# Editing a minibinder against a DUF4382 domain-containing protein

The target was a DUF4382 domain-containing protein from a Myxococcales bacterium.

Target sequence: MFAGALALALAPGCDGGDGDDGTSTSATGAPENPDPHVRFSGPVDLLDLCGVIGATNVYVRAERVGCIGSPPAPCTLPSMPTPIVGETAGCPSAATAKRMTVDVEAPGKYQVAAVTITESGTQELCYGVAGESVVEVSAAAIEAREEIAAEPLVGPCPEP

Starting binder: MPSPAAREALRREMLEELRQLHNVYFNYGREYLEARARARASGNPEDREEARELWEYVVYYARLYRELRDEYVEKFLGAEDAEEEDQ

Structure prediction before any mutation:
Amino acid sequence: MFAGALALALAPGCDGGDGDDGTSTSATGAPENPDPHVRFSGPVDLLDLCGVIGATNVYVRAERVGCIGSPPAPCTLPSMPTPIVGETAGCPSAATAKRMTVDVEAPGKYQVAAVTITESGTQELCYGVAGESVVEVSAAAIEAREEIAAEPLVGPCPEP
Amino acid sequence: MPSPAAREALRREMLEELRQLHNVYFNYGREYLEARARARASGNPEDREEARELWEYVVYYARLYRELRDEYVEKFLGAEDAEEEDQ
Repeated sequence: MFAGALALALAPGCDGGDGDDGTSTSATGAPENPDPHVRFSGPVDLLDLCGVIGATNVYVRAERVGCIGSPPAPCTLPSMPTPIVGETAGCPSAATAKRMTVDVEAPGKYQVAAVTITESGTQELCYGVAGESVVEVSAAAIEAREEIAAEPLVGPCPEP
Repeated sequence: MPSPAAREALRREMLEELRQLHNVYFNYGREYLEARARARASGNPEDREEARELWEYVVYYARLYRELRDEYVEKFLGAEDAEEEDQ
């Protein structure tokens, strides 16, 4: 029978509550992006993609497919948008699944996908929020550094 | 006990079947997502029925794919006893 080790709680050395949280560090989670952004995250099935489908690489990307803006200023999307590339994973992988992210830094309507690179080409798996492939990102969400959890849908992103 | 070459031939055959099932399932998934988007935009019962029918195909082929994938993973990607002694 052991008396538990009595941790010394003898010093009333409380600093007195200085609720200073101004020095924010993100060492407990994903690396911080210091710029205003919205972070999309979603589960990627690396066992399936690497072990069965034969991927060499998988990356997550966001594509701005629509605008959010003031009515007097029309939004212009380029005819060949450049996707925002986020996290990349190589194959083979010891992990069977990995939560992967991509950050967007401008308001807009977005489609997020995991892009699988194989010897025969690429394949795109769309992600969604509440089943919707088009996700709106407001300026307020960017200022708040919101995180949006997305879930894989069952195919590539449909036309917006 | 199959030879290493026979085992590799089986692995390749099963993997090819998996990839074909995946292509079929993924194709139905694409069609389903498009049909669902139309149904949500229109509110039309006919569009909802089209999406429902496509979803049934997605579920069917996804189940076939998953069952075969689980077998493949167990046979060829899992940690099994060595099929032969340490050579």

All structures and binding effects described here are computed predictions rather than experimental measurements.

## Step 1: Phe26→Met + Leu33→Ala

Predicted binding was far weaker with Phe26→Met + Leu33→Ala. On the binder's first helix, Phe26 had rested against target Gln123, Leu125, Gly155 and Pro156, and Leu33 against Val154, Gly155 and Pro158. The variant could not be placed reliably on the target. Trading a flat ring for a flexible chain while shortening the leucine probably removed too much nonpolar packing.

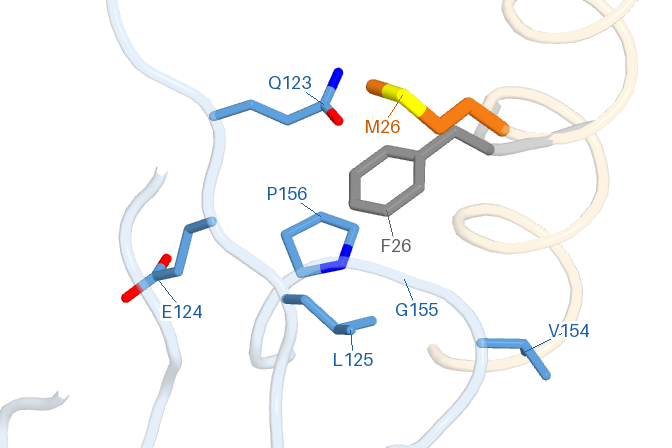
Phe26→Met overlaid on the earlier pose, with the old side chain gray, the new one orange, and target residues, including Gln123, Leu125 and Pro156, blue. Dashes in these pictures mark polar contacts in a single prediction; the discussion ignores those that don't recur across predictions.

## Step 2: Gly29→Ala + Tyr32→Phe

Gly29→Ala + Tyr32→Phe ranked far lower than the starting design. Both first-helix residues had only grazed target Val154, with Gly29 also near Gly155. The binder now sat differently, with Ala29 against target Pro156 and Phe32 against Pro156, Cys157 and Pro158. The added methyl group may have crowded a close approach, though the paired edits left the cause uncertain.

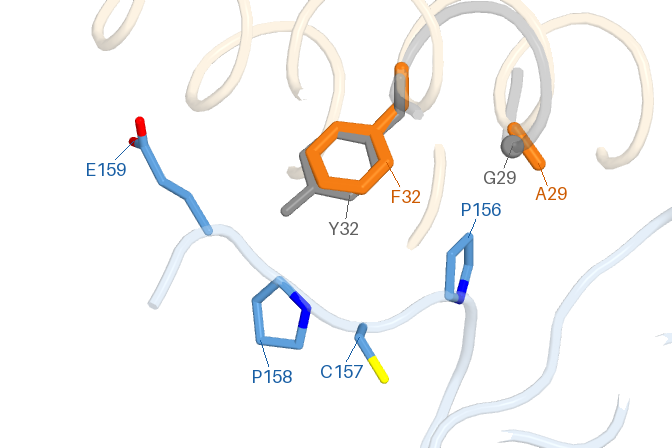
Gly29→Ala + Tyr32→Phe near target Pro156, Cys157 and Pro158, with the old binder overlaid on the new pose.

## Step 3: Phe26→Tyr + Leu33→Phe

Phe26→Tyr + Leu33→Phe came out ahead in the prediction and became the running best. Tyr26 kept the contacts with target Gln123, Gly155 and Pro156, gave up Leu125, and hydrogen-bonded to the backbone of Glu124. Phe33 stayed against target Val154 and Pro158, exchanging Gly155 for Leu153. The binder shifted, and its Arg36 gained a salt bridge to target Glu132. The new hydroxyl, the larger nonpolar surface and the charge pair could each have helped.

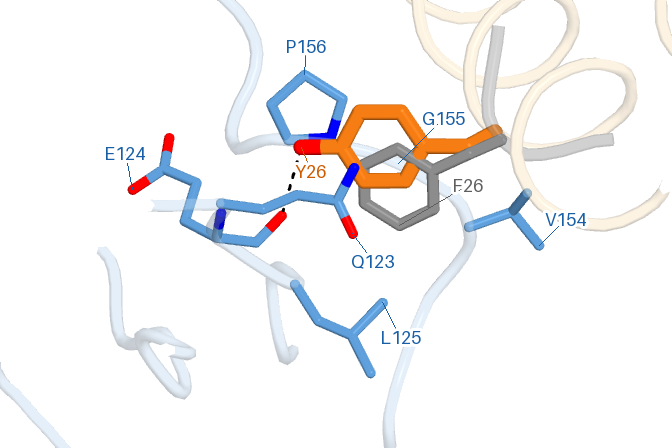
Phe26→Tyr among target Gln123, Glu124, Leu125, Gly155 and Pro156.

## Step 4: Leu18→Ala + Arg19→Gly

Leu18→Ala + Arg19→Gly made a much poorer predicted binder than the running best. On the first helix, Leu18 had leaned on target Val52, while Arg19 hydrogen-bonded to that residue's backbone. Ala18 scarcely reached the valine, and Gly19 made no lasting contact. The pair probably uncovered a nonpolar patch, and glycine may also have loosened the helix.

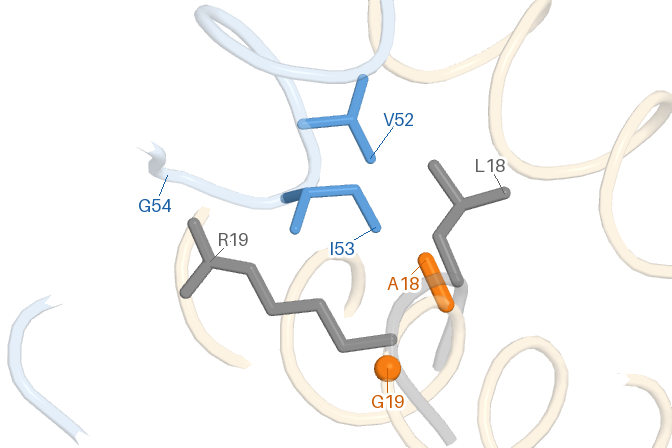
Leu18→Ala + Arg19→Gly beside target Val52, Ile53 and Gly54.

## Step 5: Arg19→Lys + Tyr26→Phe

With Arg19→Lys + Tyr26→Phe, predicted binding was weaker. Lys19 kept the positive charge but only brushed target Val52 and Ile53, without arginine's backbone hydrogen bond. Phe26 lay against target Leu125, Val154, Gly155 and Pro156 but had no hydroxyl to offer Glu124. Both conservative edits removed bonds to the target's backbone, so either might have been responsible.

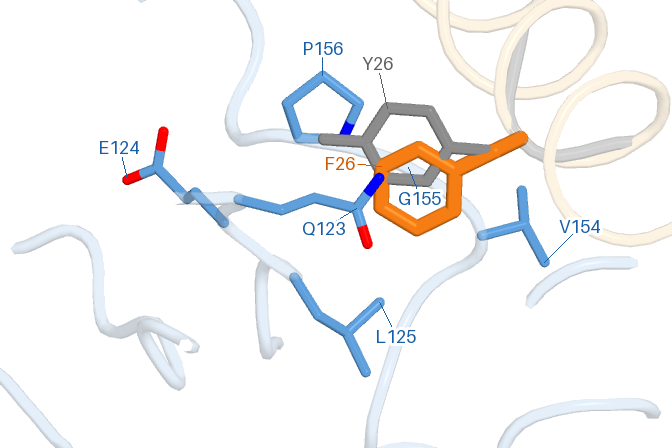
Tyr26→Phe near target Glu124, Leu125 and Val154, with the old binder overlaid on the new pose.

## Step 6: Tyr26→Gln + Tyr65→Met

The Tyr26→Gln + Tyr65→Met variant fell far behind in the prediction. Tyr26 had combined ring packing with its bond to target Glu124. Tyr65, on the second helix, had covered target Asp48 and Val52 and hydrogen-bonded to Asp48. No dependable binding arrangement emerged, plausibly because neither flexible replacement offered both a broad ring and a polar tip.

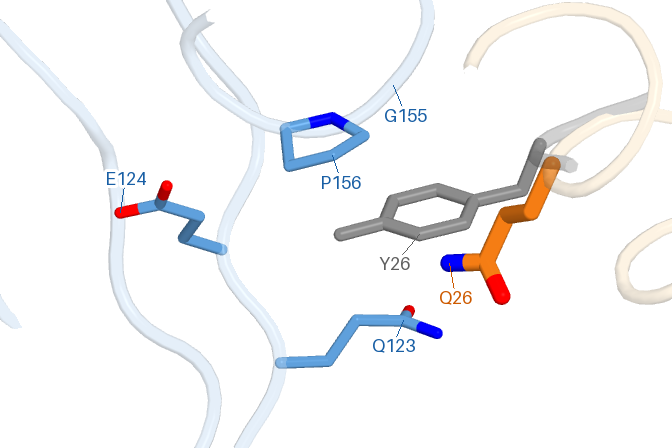
Tyr26→Gln overlaid on the earlier pose, near target Gln123, Glu124, Gly155 and Pro156.

## Step 7: Leu15→Met + Arg36→Asn

Leu15→Met + Arg36→Asn ranked much lower. On the first helix, Met15 preserved leucine's contact with target Val52. Short, neutral Asn36 lost both the hydrogen bond to the target's Gly131 backbone and the salt bridge to Glu132. Binder Arg69 picked up target Leu47. The contacts pointed to the missing arginine as the likelier cause, without isolating it.

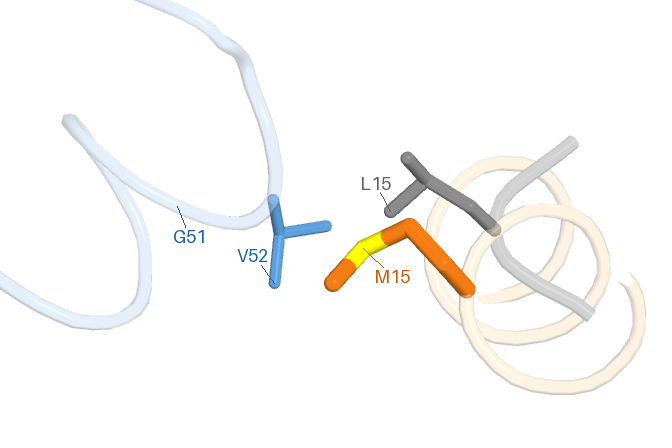
Leu15→Met beside target Gly51 and Val52.

## Step 8: His22→Tyr + Asn23→Met

His22→Tyr + Asn23→Met gave a better predicted binder, and both edits joined Tyr26 and Phe33 in the running best. Midway along the first helix, Tyr22 kept histidine's contact with target Ile53 and extended to Asp48. Met23 settled against target Gln123, which asparagine had hardly reached. Binder Arg19 also gained packing against target Val52, and Arg69 against Leu47. Together, the larger side chains probably filled the interface more completely.

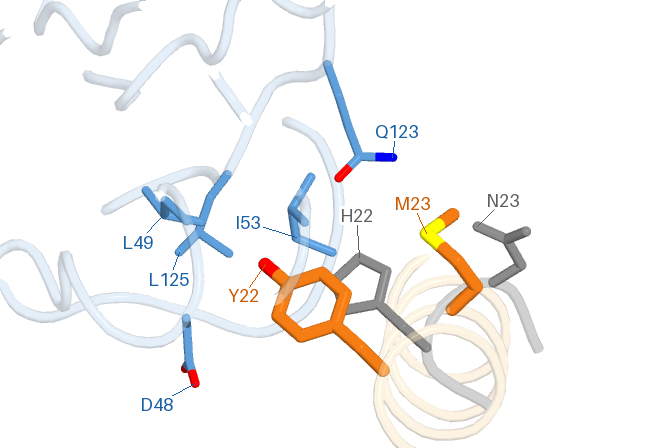
His22→Tyr + Asn23→Met near target Asp48, Ile53 and Gln123.

## Step 9: Val59→Glu + Asp70→Phe

Val59→Glu + Asp70→Phe left predicted binding about the same and was not kept. Neither second-helix residue had engaged the target consistently. Glu59 just grazed target Met1, and Phe70 found no partner, which probably explained why such different chemistry mattered so little.

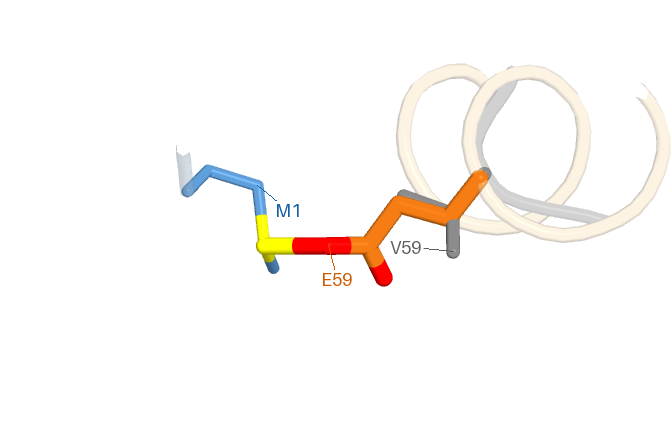
Val59→Glu near target Met1.

## Step 10: Ala79→Pro + Asp81→Ala

Ala79→Pro + Asp81→Ala ranked level with the running best, which stayed unchanged. Both positions, at the end of the second helix, had lacked persistent target contacts. The binder shifted, and Ala81 lightly touched target Thr96, while Pro79 remained unengaged. Proline often disrupts helices, but was perhaps tolerated this near the terminus.

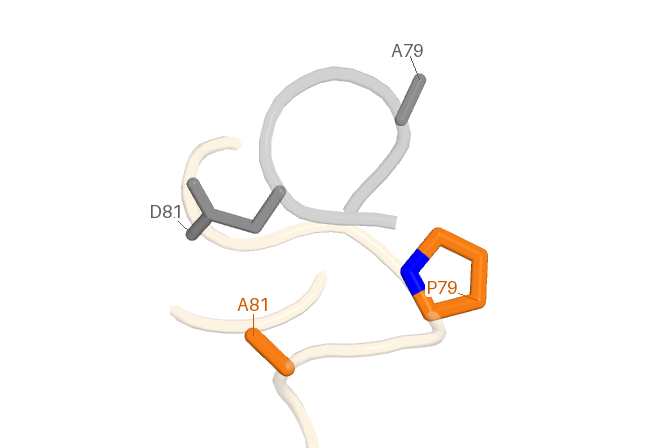
Ala79→Pro + Asp81→Ala, with the old binder overlaid on the new pose and no target residue close enough to draw.

## Step 11: Leu54→Phe + Asp81→Ala

The prediction was essentially unchanged by Leu54→Phe + Asp81→Ala, and the pair was set aside. Neither second-helix position held a target contact before or after. An extra ring apparently offered little without a surface to cover.

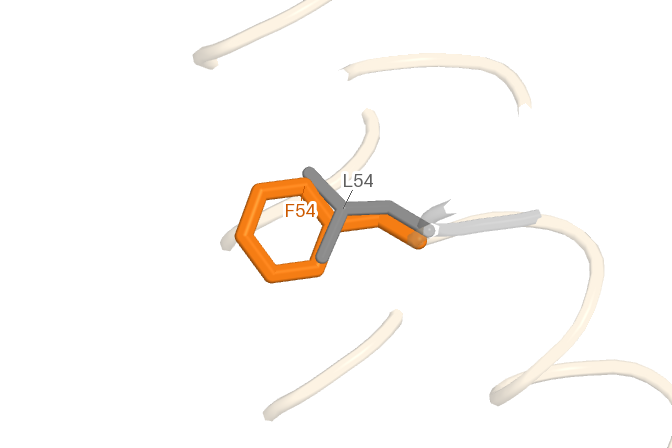
Leu54→Phe, with no target residue close enough to draw.

## Step 12: Arg48→Lys + Asp70→Phe

Arg48→Lys + Asp70→Phe came out about even and was not carried forward. Binder position 48, early in the second helix, kept its positive charge and still had no regular target partner. Phe70 again added no stable contact, consistent with both sites lying outside the interface.

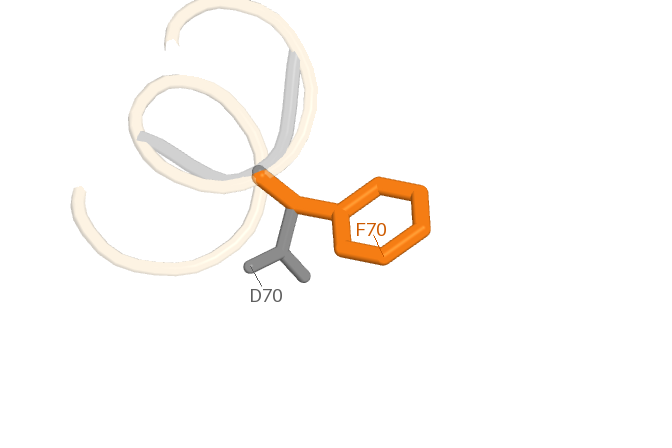
Asp70→Phe, with the old binder overlaid on the new pose and no target residue within drawing range.

## Step 13: Leu18→Met + Tyr32→Phe

Leu18→Met + Tyr32→Phe was a comparable predicted binder and did not replace the running best. Met18 covered target Val52 as leucine had, while position 32 had no sustained contact with either ring. The binder shifted, its Trp55 met target Leu6, and its Arg19 lost the bond to the Val52 backbone. That bond therefore seemed dispensable here, unless the new contact compensated. The tolerance of Phe32 also cast suspicion on Ala29 in step 2, although the surrounding sequence differed.

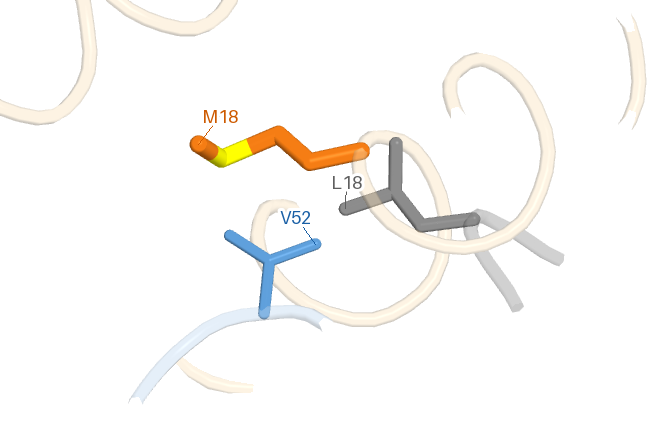
Leu18→Met beside target Val52.

## Step 14: Arg40→Ile + Tyr65→Asn

Predicted binding became far weaker with Arg40→Ile + Tyr65→Asn. Arg40, late in the first helix, had formed a salt bridge with target Glu132, and Tyr65 had engaged target Asp48 and Val52. The variant's position on the target was uncertain. Isoleucine carried no charge and asparagine lacked tyrosine's reach, so both ends of the interface may have suffered.

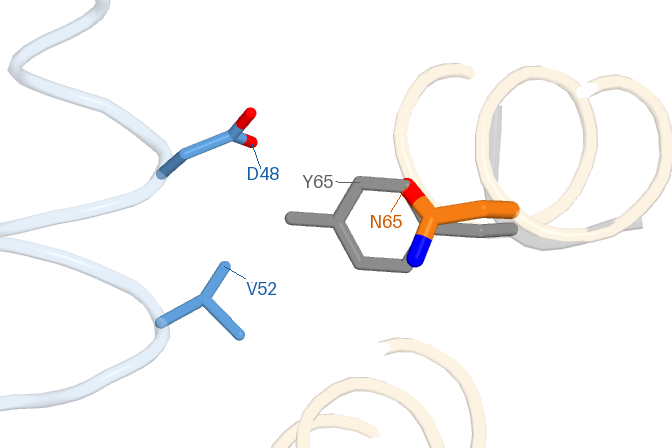
Tyr65→Asn overlaid on the earlier pose, beside target Asp48 and Val52.

## Step 15: Arg40→Tyr + Arg69→Tyr

Arg40→Tyr + Arg69→Tyr ranked far below the running best. Arg40 had paired with target Glu132, while Arg69, on the second helix, had formed salt bridges with target Asp45 and Asp48 and rested against Leu47. No trustworthy placement was found for the variant. Neutral tyrosines probably could not replace positive charges facing these acidic residues.

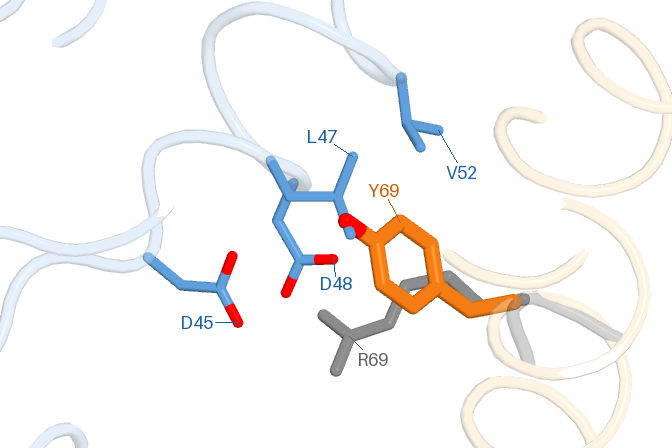
Arg69→Tyr overlaid on the earlier pose, near target Asp45, Leu47, Asp48 and Val52.

## The resulting design

The overall best was the step 8 design, carrying His22→Tyr + Asn23→Met + Phe26→Tyr + Leu33→Phe. It ranked far higher than the starting binder, and its interface was predicted with confidence.

Final sequence: MPSPAAREALRREMLEELRQLYMVYYNYGREYFEARARARASGNPEDREEARELWEYVVYYARLYRELRDEYVEKFLGAEDAEEEDQ

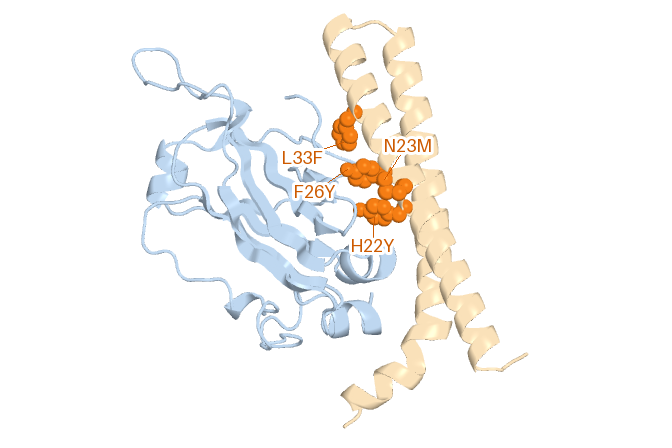
The whole final complex, with the target pale blue, the binder pale orange, and side chains that differ from the start as orange spheres.

## What this target wants from a binder

The predictions favored large side chains along the binder's first helix: Tyr22 against target Asp48 and Ile53, Met23 against Gln123, Tyr26 against Gly155 and Pro156 with a hydrogen bond to the Glu124 backbone, and Phe33 against Leu153 and Pro158.

Around target Val52, they favored nonpolar cover from binder Leu15 and Leu18, with methionine tolerated at 18, alongside Arg19 and Tyr65, the latter also bonding to target Asp48. The target's acidic patches were best matched by long, positive side chains: binder Arg36 and Arg40 at Glu132, and Arg69 at Asp45 and Asp48. Binder Tyr25, Arg30, Val58 and Val73 added packing but were never varied.

The predictions argued against removing the rings at binder positions 26 and 65, neutralizing the interface arginines, trimming the cover over target Val52 and, more tentatively, enlarging binder Gly29. Edits away from the interface made little difference. Because every edit came in a pair, these preferences were firmer for combinations than for any single residue.